Q: The starting design is a 68-residue minibinder against a bacterial MmcQ/YjbR family DNA-binding protein.

Target: MSLHTRAGFTDFVTGLPGVTVHEQWESLVAKVGGKAFALLGDGSWQVVFKVPEETFEILTTQEGVVQAAYFAKRQWVSVERGALDDEALKAYVARSHRTIAGKLTRKIQAELGLEAYLAEASGRTA

Starting design: SISPPERAVLQRVRAIILAVEVAREGGRSDAEVQALIAEIFRELEDHKARHGTSPQIEFFFRAARRLQ

Folding the sequences together gives this model.
């Protein structure tokens, strides 16, 4: 199911550990430990997520991938429907989740059951 | 019943408010957050000056004040 739908977005992100989904200002916001890592925009259903600066530079060369408006510069991208295939988009959203989850305190990581997931992720090349 | 200019400004303001909330949750500086809040007020004041106000516009003025 496409991530550019409320159902597809929700189904995918709730499959990641420690995730809650919130409707905020007519957008869906995926959070881990109270911090947003992805959202589904109102109106056009663009998918927004956090990226490292190197990834920002690469992705924003593609048609339909731009700086997320009003978000921290060079750290968040907005992806229009059709700009990335679903498999790639899911991988980037999961990476955003891992980045935000990895910056939570160890206490919060343990409370959310993230420890094994983050250990497995760090044992693989990005 | 909402005019095209009002719909557009409300969509932009919702996006800025969401960005404020994400910025605070992410620990961004107060100066960066206040700059975003100032942009909300600029958008609402510009719209009000050109097109007048409405219950929705006044709601977002109150929401922006609560963010300060």
């Amino acid at each position: 199911m496409s991530l550019h739908t409320r159902a597809g977005f929700t189904d995918f992100v709730t499959g990641l550990p420690g995730v809650t989904v919130h409707e905020q200002w007519e957008s869906l916001v995926a959070k881990v430990g109270g911090k947003a890592f992805a959202l589904l925009g109102d109106g056009s259903w663009q998918v927004v997520f956090k990226v490292p600066e190197e990834t920002f530079e690469i992705l924003t060369t593609q048609e339909g991938v731009v700086q997320a408006a009003y978000f921290a510069k060079r750290q968040w991208v907005s992806v229009e429907r059709g700009a990335l295939d679903d498999e790639a988009l899911k991988a980037y959203v999961a990476r955003s989740h891992r980045t935000i989850a990895g910056k939570l305190t160890r206490k919060i990581q343990a409370e959310l059951g993230l420890e094994a997931y983050l250990a497995e992720a760090s044992g693989r090349t990005a | 019943s909402i005019s095209p200019p009002e719909r557009a400004v409300l969509q932009r303001v919702r996006a800025i408010i969401l960005a404020v909330e994400v910025a605070r949750e992410g620990g961004r500086s107060d100066a960066e957050v206040q700059a975003l809040i100032a942009e909300i007020f600029r958008e609402l004041e510009d719209h009000k000056a050109r097109h007048g106000t409405s219950p929705q516009i006044e709601f977002f003025f109150r929401a922006a004040r609560r963010l300060q």

How does it sit on the target?

A: Structures and outcomes here are all computed, not measured. Binder helix 1 supplies most contacts: Leu18 and Val22 lie against the target's strands, flanked by salt bridges from Arg14 and Glu25. Helices 1 and 3 meet the target's loop residue Trp25, while helices 1 and 2 meet its Tyr70, on another loop. Each trial changes the template, meaning the best binder so far.

Q: Binder Phe59, in helix 3, rests against target Trp25. Would p.Phe59Ala disrupt binding?

A: Yes, predicted binding is weaker, so the template stays. The variant cannot be placed reliably on the target. A methyl group is probably too small to cover the tryptophan or support the neighbouring helix.

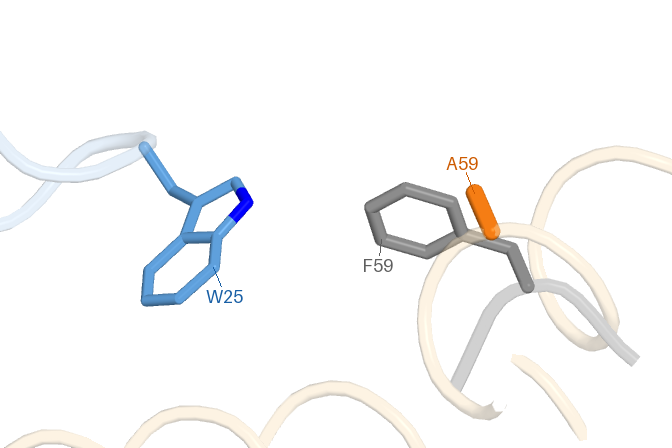
The p.Phe59Ala change beside target Trp25, with the old side chain gray, the new one orange and target residues blue. Only one of the repeated predictions is pictured each time, with dashes for its possible hydrogen bonds; the discussion ignores those that don't recur across predictions.

Q: Binder Gly26, in helix 1, has no consistent target contact. Should p.Gly26Glu go into an affinity-maturation round?

A: Yes; it is predicted to boost binding greatly, and this variant becomes the template. The glutamate forms a salt bridge with target Lys50, and both hydrogen-bonds to and lies against target Trp76. Nearby, binder Glu25 gains contacts with target Lys35 and Ala36, while packing shifts around binder Leu18 and Val22. Reaching an unused positive charge likely helps, and replacing glycine may also steady the helix.

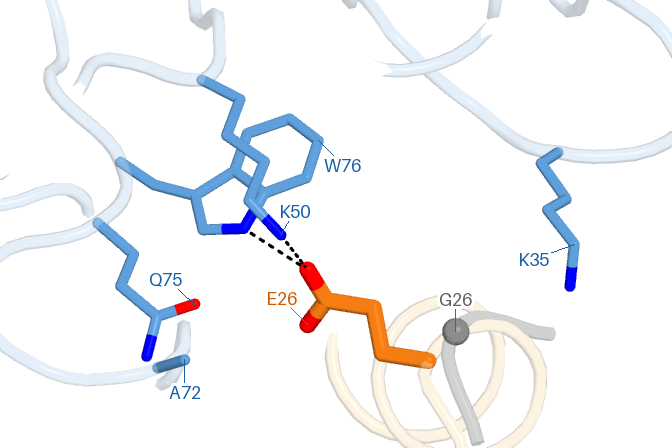
The p.Gly26Glu change with target Lys35, Lys50, Ala72, Gln75 and Trp76.

Q: Binder Leu18, in helix 1, now touches target Gln24, Trp25 and Leu39. Does p.Leu18Phe make a better or a worse binder?

A: A far worse one, by prediction, so leucine stays. The ring keeps those partners and adds target Ser27 and Val29, but binder Glu21 and Ala63 lose contacts with target Trp25, and binder Arg14 loses its packing against target Glu26. The extra bulk may push its neighbours out of place.

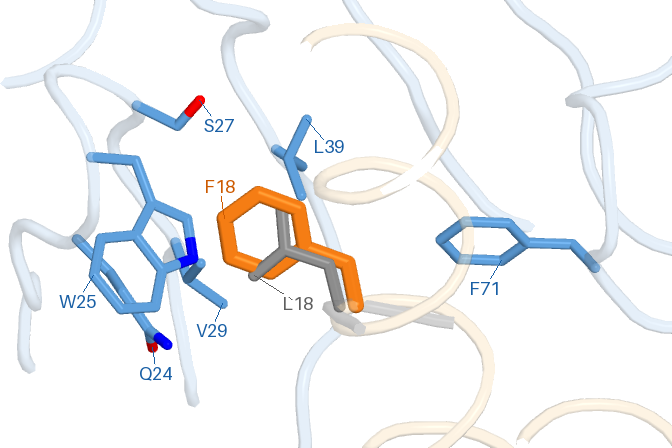
The p.Leu18Phe change among target Gln24, Trp25, Ser27, Val29, Leu39 and Phe71.

Q: Binder Arg14, in helix 1, lies against target Trp25 and Glu26 and forms salt bridges with target Glu26 and Asp42. What does p.Arg14His do?

A: It sharply weakens predicted binding and is not kept. Histidine still touches target Trp25 and hydrogen-bonds to Asp42, but the salt bridges vanish, as do other binder contacts with that tryptophan. A short, mostly neutral ring seems a poor match for this acidic patch.

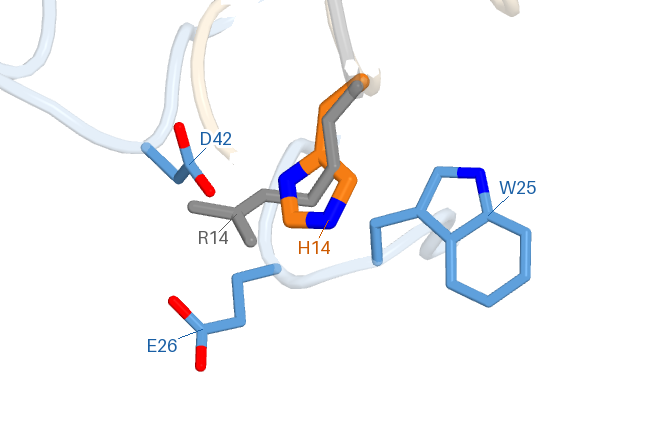
The p.Arg14His change with target Trp25, Glu26 and Asp42.

Q: Back at binder Leu18, against target Gln24, Trp25 and Leu39, does p.Leu18Asn disrupt association?

A: Yes, modelled association is weaker, and the template stands. Asparagine hydrogen-bonds to target Ser27 and still touches Leu39, but gives up Gln24 and Trp25. The polar bond apparently does not repay the lost hydrophobic packing.

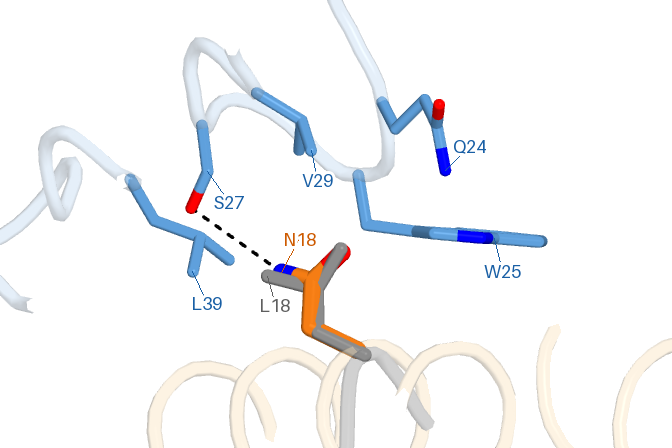
The p.Leu18Asn change among target Gln24, Trp25, Ser27, Val29 and Leu39.

Q: Binder Glu25, in helix 1, pairs with target Lys31, lies against Lys35, and has backbone-mediated hydrogen bonds with Lys35 and Ala36. Would p.Glu25Leu disrupt binding?

A: Yes, severely in the prediction, so glutamate stays. No dependable bound arrangement emerges. Leucine's side chain can form neither a salt bridge nor a hydrogen bond, which likely removes an anchor on the target's strands.

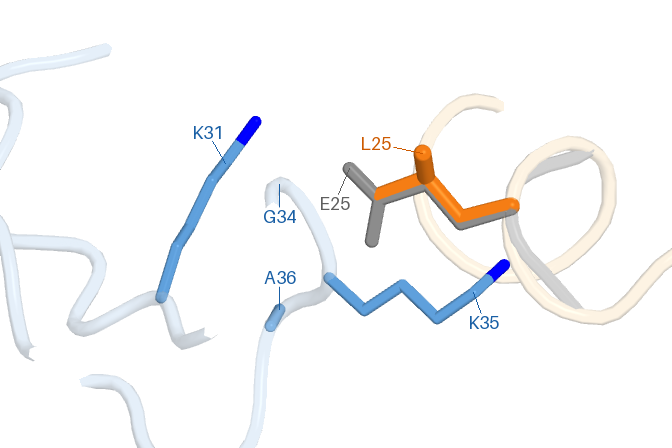
The p.Glu25Leu variant laid onto the template's pose, with target Lys31, Gly34, Lys35 and Ala36.

Q: Should p.Leu18Thr, replacing the binder leucine that meets target Gln24, Trp25 and Leu39, be carried forward?

A: No; it is expected to undermine binding badly. Its placement is too uncertain to read contacts from. Threonine is short, polar and beta-branched, so it may both underfill the site and destabilize the helix.

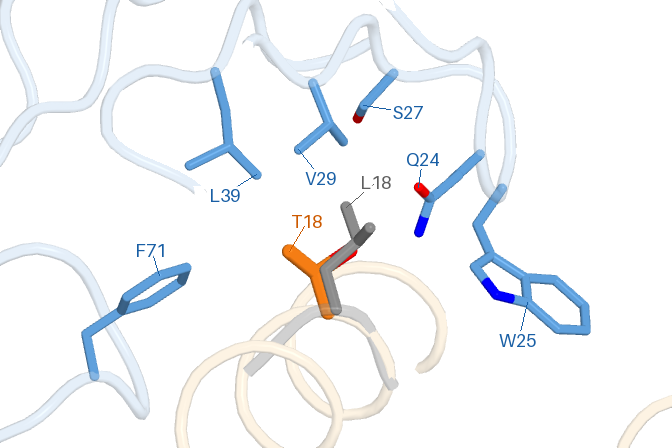
The p.Leu18Thr variant laid onto the template's pose, near target Gln24, Trp25, Val29 and Leu39.

Q: Binder Leu36, in helix 2, leans on target Tyr70. Is the binder better or worse with p.Leu36Phe?

A: Worse, as modelled, and leucine is retained. Phenylalanine still meets target Tyr70, and binder Arg28 and Glu39 gain contacts there, but binder Ala15 loses its own. Binder Leu18 and Glu25 also lose packing against target Trp25 and Lys35, respectively. The larger ring may shift how helix 1 sits.

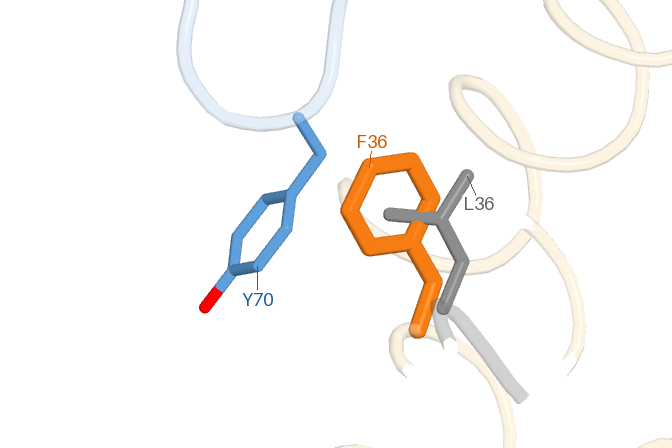
The p.Leu36Phe change beside target Tyr70.

Q: What does p.Arg14Met do, given that the binder's arginine touches target Trp25 and pairs with target Glu26 and Asp42?

A: It greatly weakens computed binding, so arginine stays. No trustworthy complex is predicted. Methionine is long but uncharged; taken with the histidine trial, this suggests the position needs positive charge as well as reach.

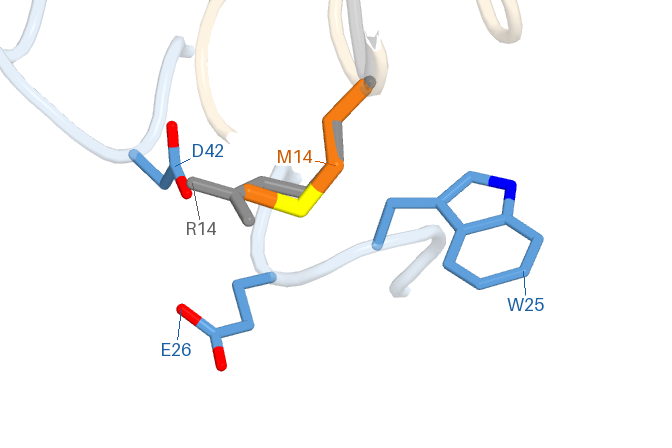
The p.Arg14Met change with target Trp25, Glu26 and Asp42.

Q: Binder Gln11, in helix 1, only grazes target Asp42 and Gly43. Does p.Gln11Asn disrupt association?

A: Yes, predicted association suffers, and the change is dropped. Asparagine makes no lasting target contact. Such marginal contacts hardly explain the result, though asparagine's lower helix propensity may contribute.

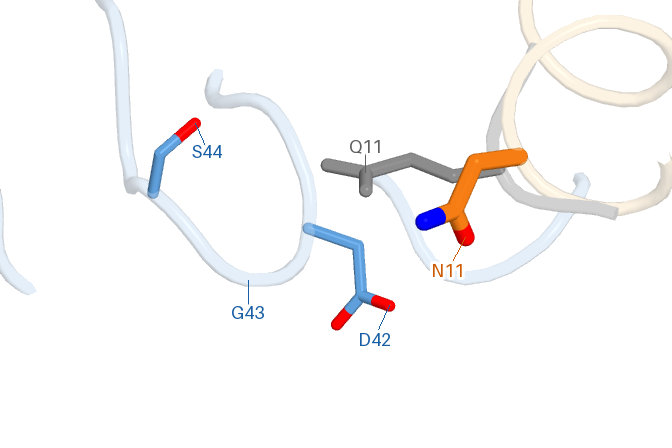
The p.Gln11Asn change near target Asp42, Gly43 and Ser44.

Q: Returning to binder Phe59, against target Trp25, would p.Phe59Arg disrupt binding?

A: No, predicted binding looks about the same, and the template keeps phenylalanine. Arginine only brushes target Trp25, and binder Glu21 loses its hydrogen bond to that residue. Since alanine fares worse, side-chain size may matter more here than aromaticity.

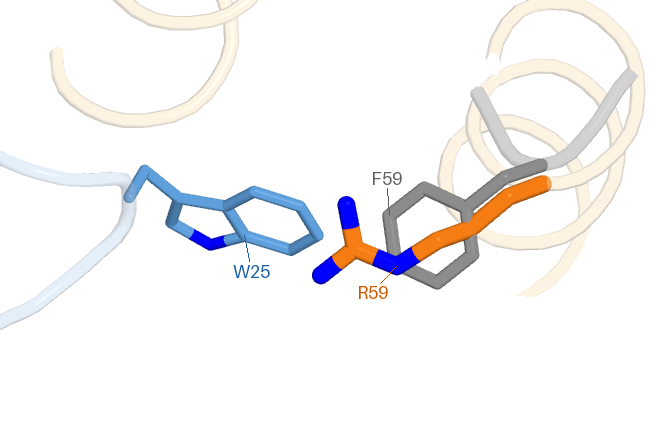
The p.Phe59Arg change beside target Trp25.

Q: Binder Arg28, in a loop, touches target Ala72. Should p.Arg28Lys go into an affinity-maturation round?

A: It is optional; modelled binding seems unaffected, and the template is unchanged. Lysine hydrogen-bonds to target Gln75 instead, while binder Ala63 loses touch with target Trp25. This loop seems to accept either long, positive side chain.

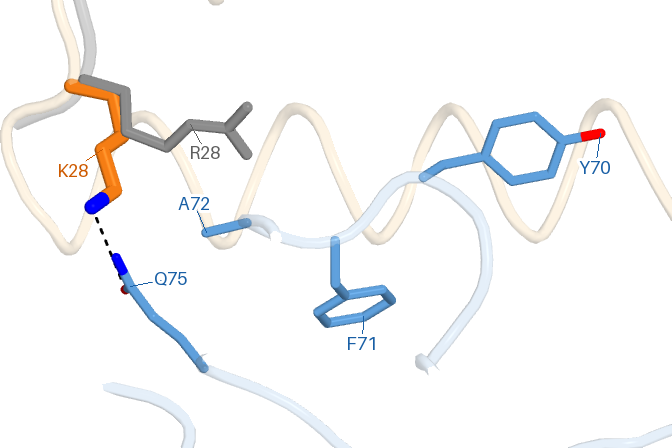
The p.Arg28Lys change with target Tyr70, Phe71, Ala72 and Gln75.

Q: Binder Val22, in helix 1, nestles against target Phe71 and Trp76. Does p.Val22Met give a better or a worse binder?

A: A worse one in the prediction, so valine stays. Methionine keeps both aromatic partners and reaches target Ala36, but binder Leu18 trades target Trp25 and Leu39 for Val29, and binder Glu25 loses packing against target Lys35. The longer chain probably crowds a site that valine already fits.

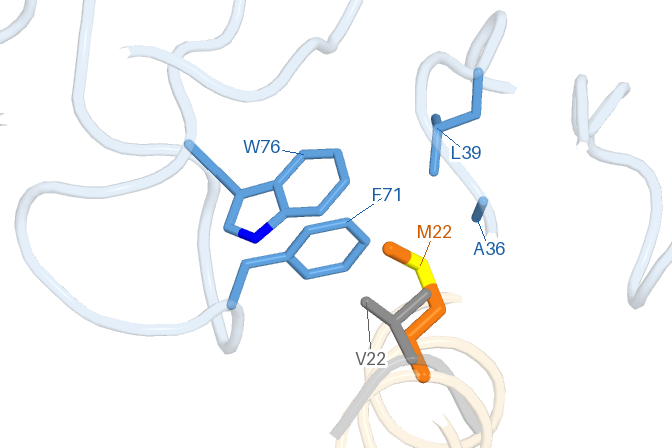
The p.Val22Met change among target Ala36, Leu39, Phe71 and Trp76.

Q: Binder Phe60, in helix 3, sits against target Trp25. What does p.Phe60Tyr do?

A: It strengthens predicted binding and joins the template. Tyrosine touches the same tryptophan, so the contacts do not explain the gain. Its hydroxyl might suit a partly exposed edge while the ring preserves the packing.

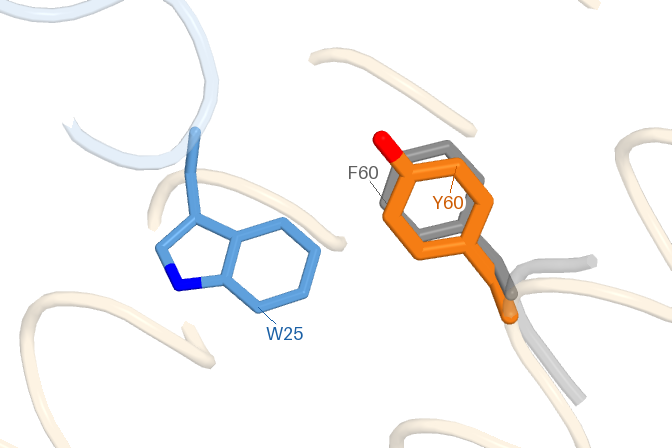
The p.Phe60Tyr change beside target Trp25.

Q: Binder Glu39, in helix 2, makes only glancing contact with target Tyr70. Does p.Glu39Lys disrupt association?

A: No, computed association is essentially unaffected, and the template keeps glutamate. Lysine does settle against target Tyr70, presumably through its hydrocarbon stretch, but neither that contact nor the reversed charge seems to matter much.

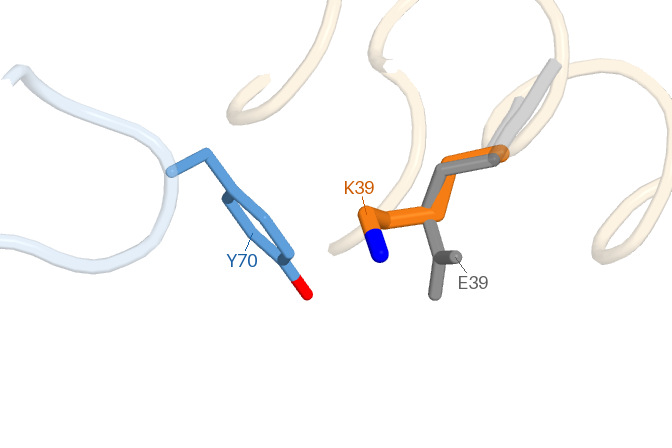
The p.Glu39Lys change beside target Tyr70.

Q: Binder Ala15, in helix 1, touches target Tyr70. Would p.Ala15Met disrupt binding?

A: No, it is predicted to enhance binding, and the variant becomes the template. Methionine keeps target Tyr70 and also reaches Phe71. Its flexible, nonpolar chain probably fills space beside these rings that alanine leaves empty.

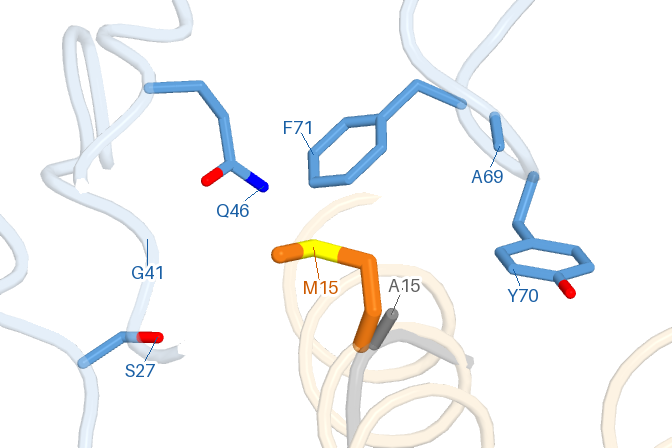
The p.Ala15Met change among target Ser27, Gly41, Gln46, Ala69, Tyr70 and Phe71.

Q: Which design ranks best overall?

A: The one carrying p.Ala15Met/p.Gly26Glu/p.Phe60Tyr. Its predicted binding is far better than the starting design's, and its interface is modelled with confidence.

Final design: SISPPERAVLQRVRMIILAVEVAREEGRSDAEVQALIAEIFRELEDHKARHGTSPQIEFYFRAARRLQ

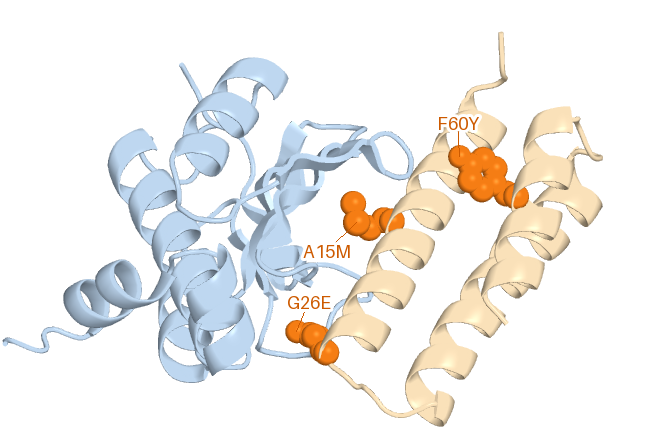
The whole final complex, with the target pale blue, the binder pale orange and the side chains that differ from the start as orange spheres.

Q: What does this target want from a binder?

A: The predictions favor a helix with a closely fitted nonpolar middle and complementary charges on either side. Binder Arg14 faces the acidic patch around target Asp42, while binder Glu25 and Glu26 pair with target Lys31 and Lys50. Between them, the binder does best with leucine at 18, compact valine at 22, and methionine at 15 reaching target Tyr70 and Phe71. Binder Glu21 hydrogen-bonds to target Gln24 and Trp25, though no trial tests it.

On the binder's supporting helices, the predictions favor leucine at 36 against target Tyr70, and tyrosine at 60 with a large side chain at 59 beside target Trp25. Binder positions 28 and 39 tolerate lysine. The changes to avoid, as modelled, are removing the charge at 14 or 25, shortening 11 or 59, making 18 small and polar, and enlarging 18, 22 or 36, where new contacts come with losses elsewhere in the interface.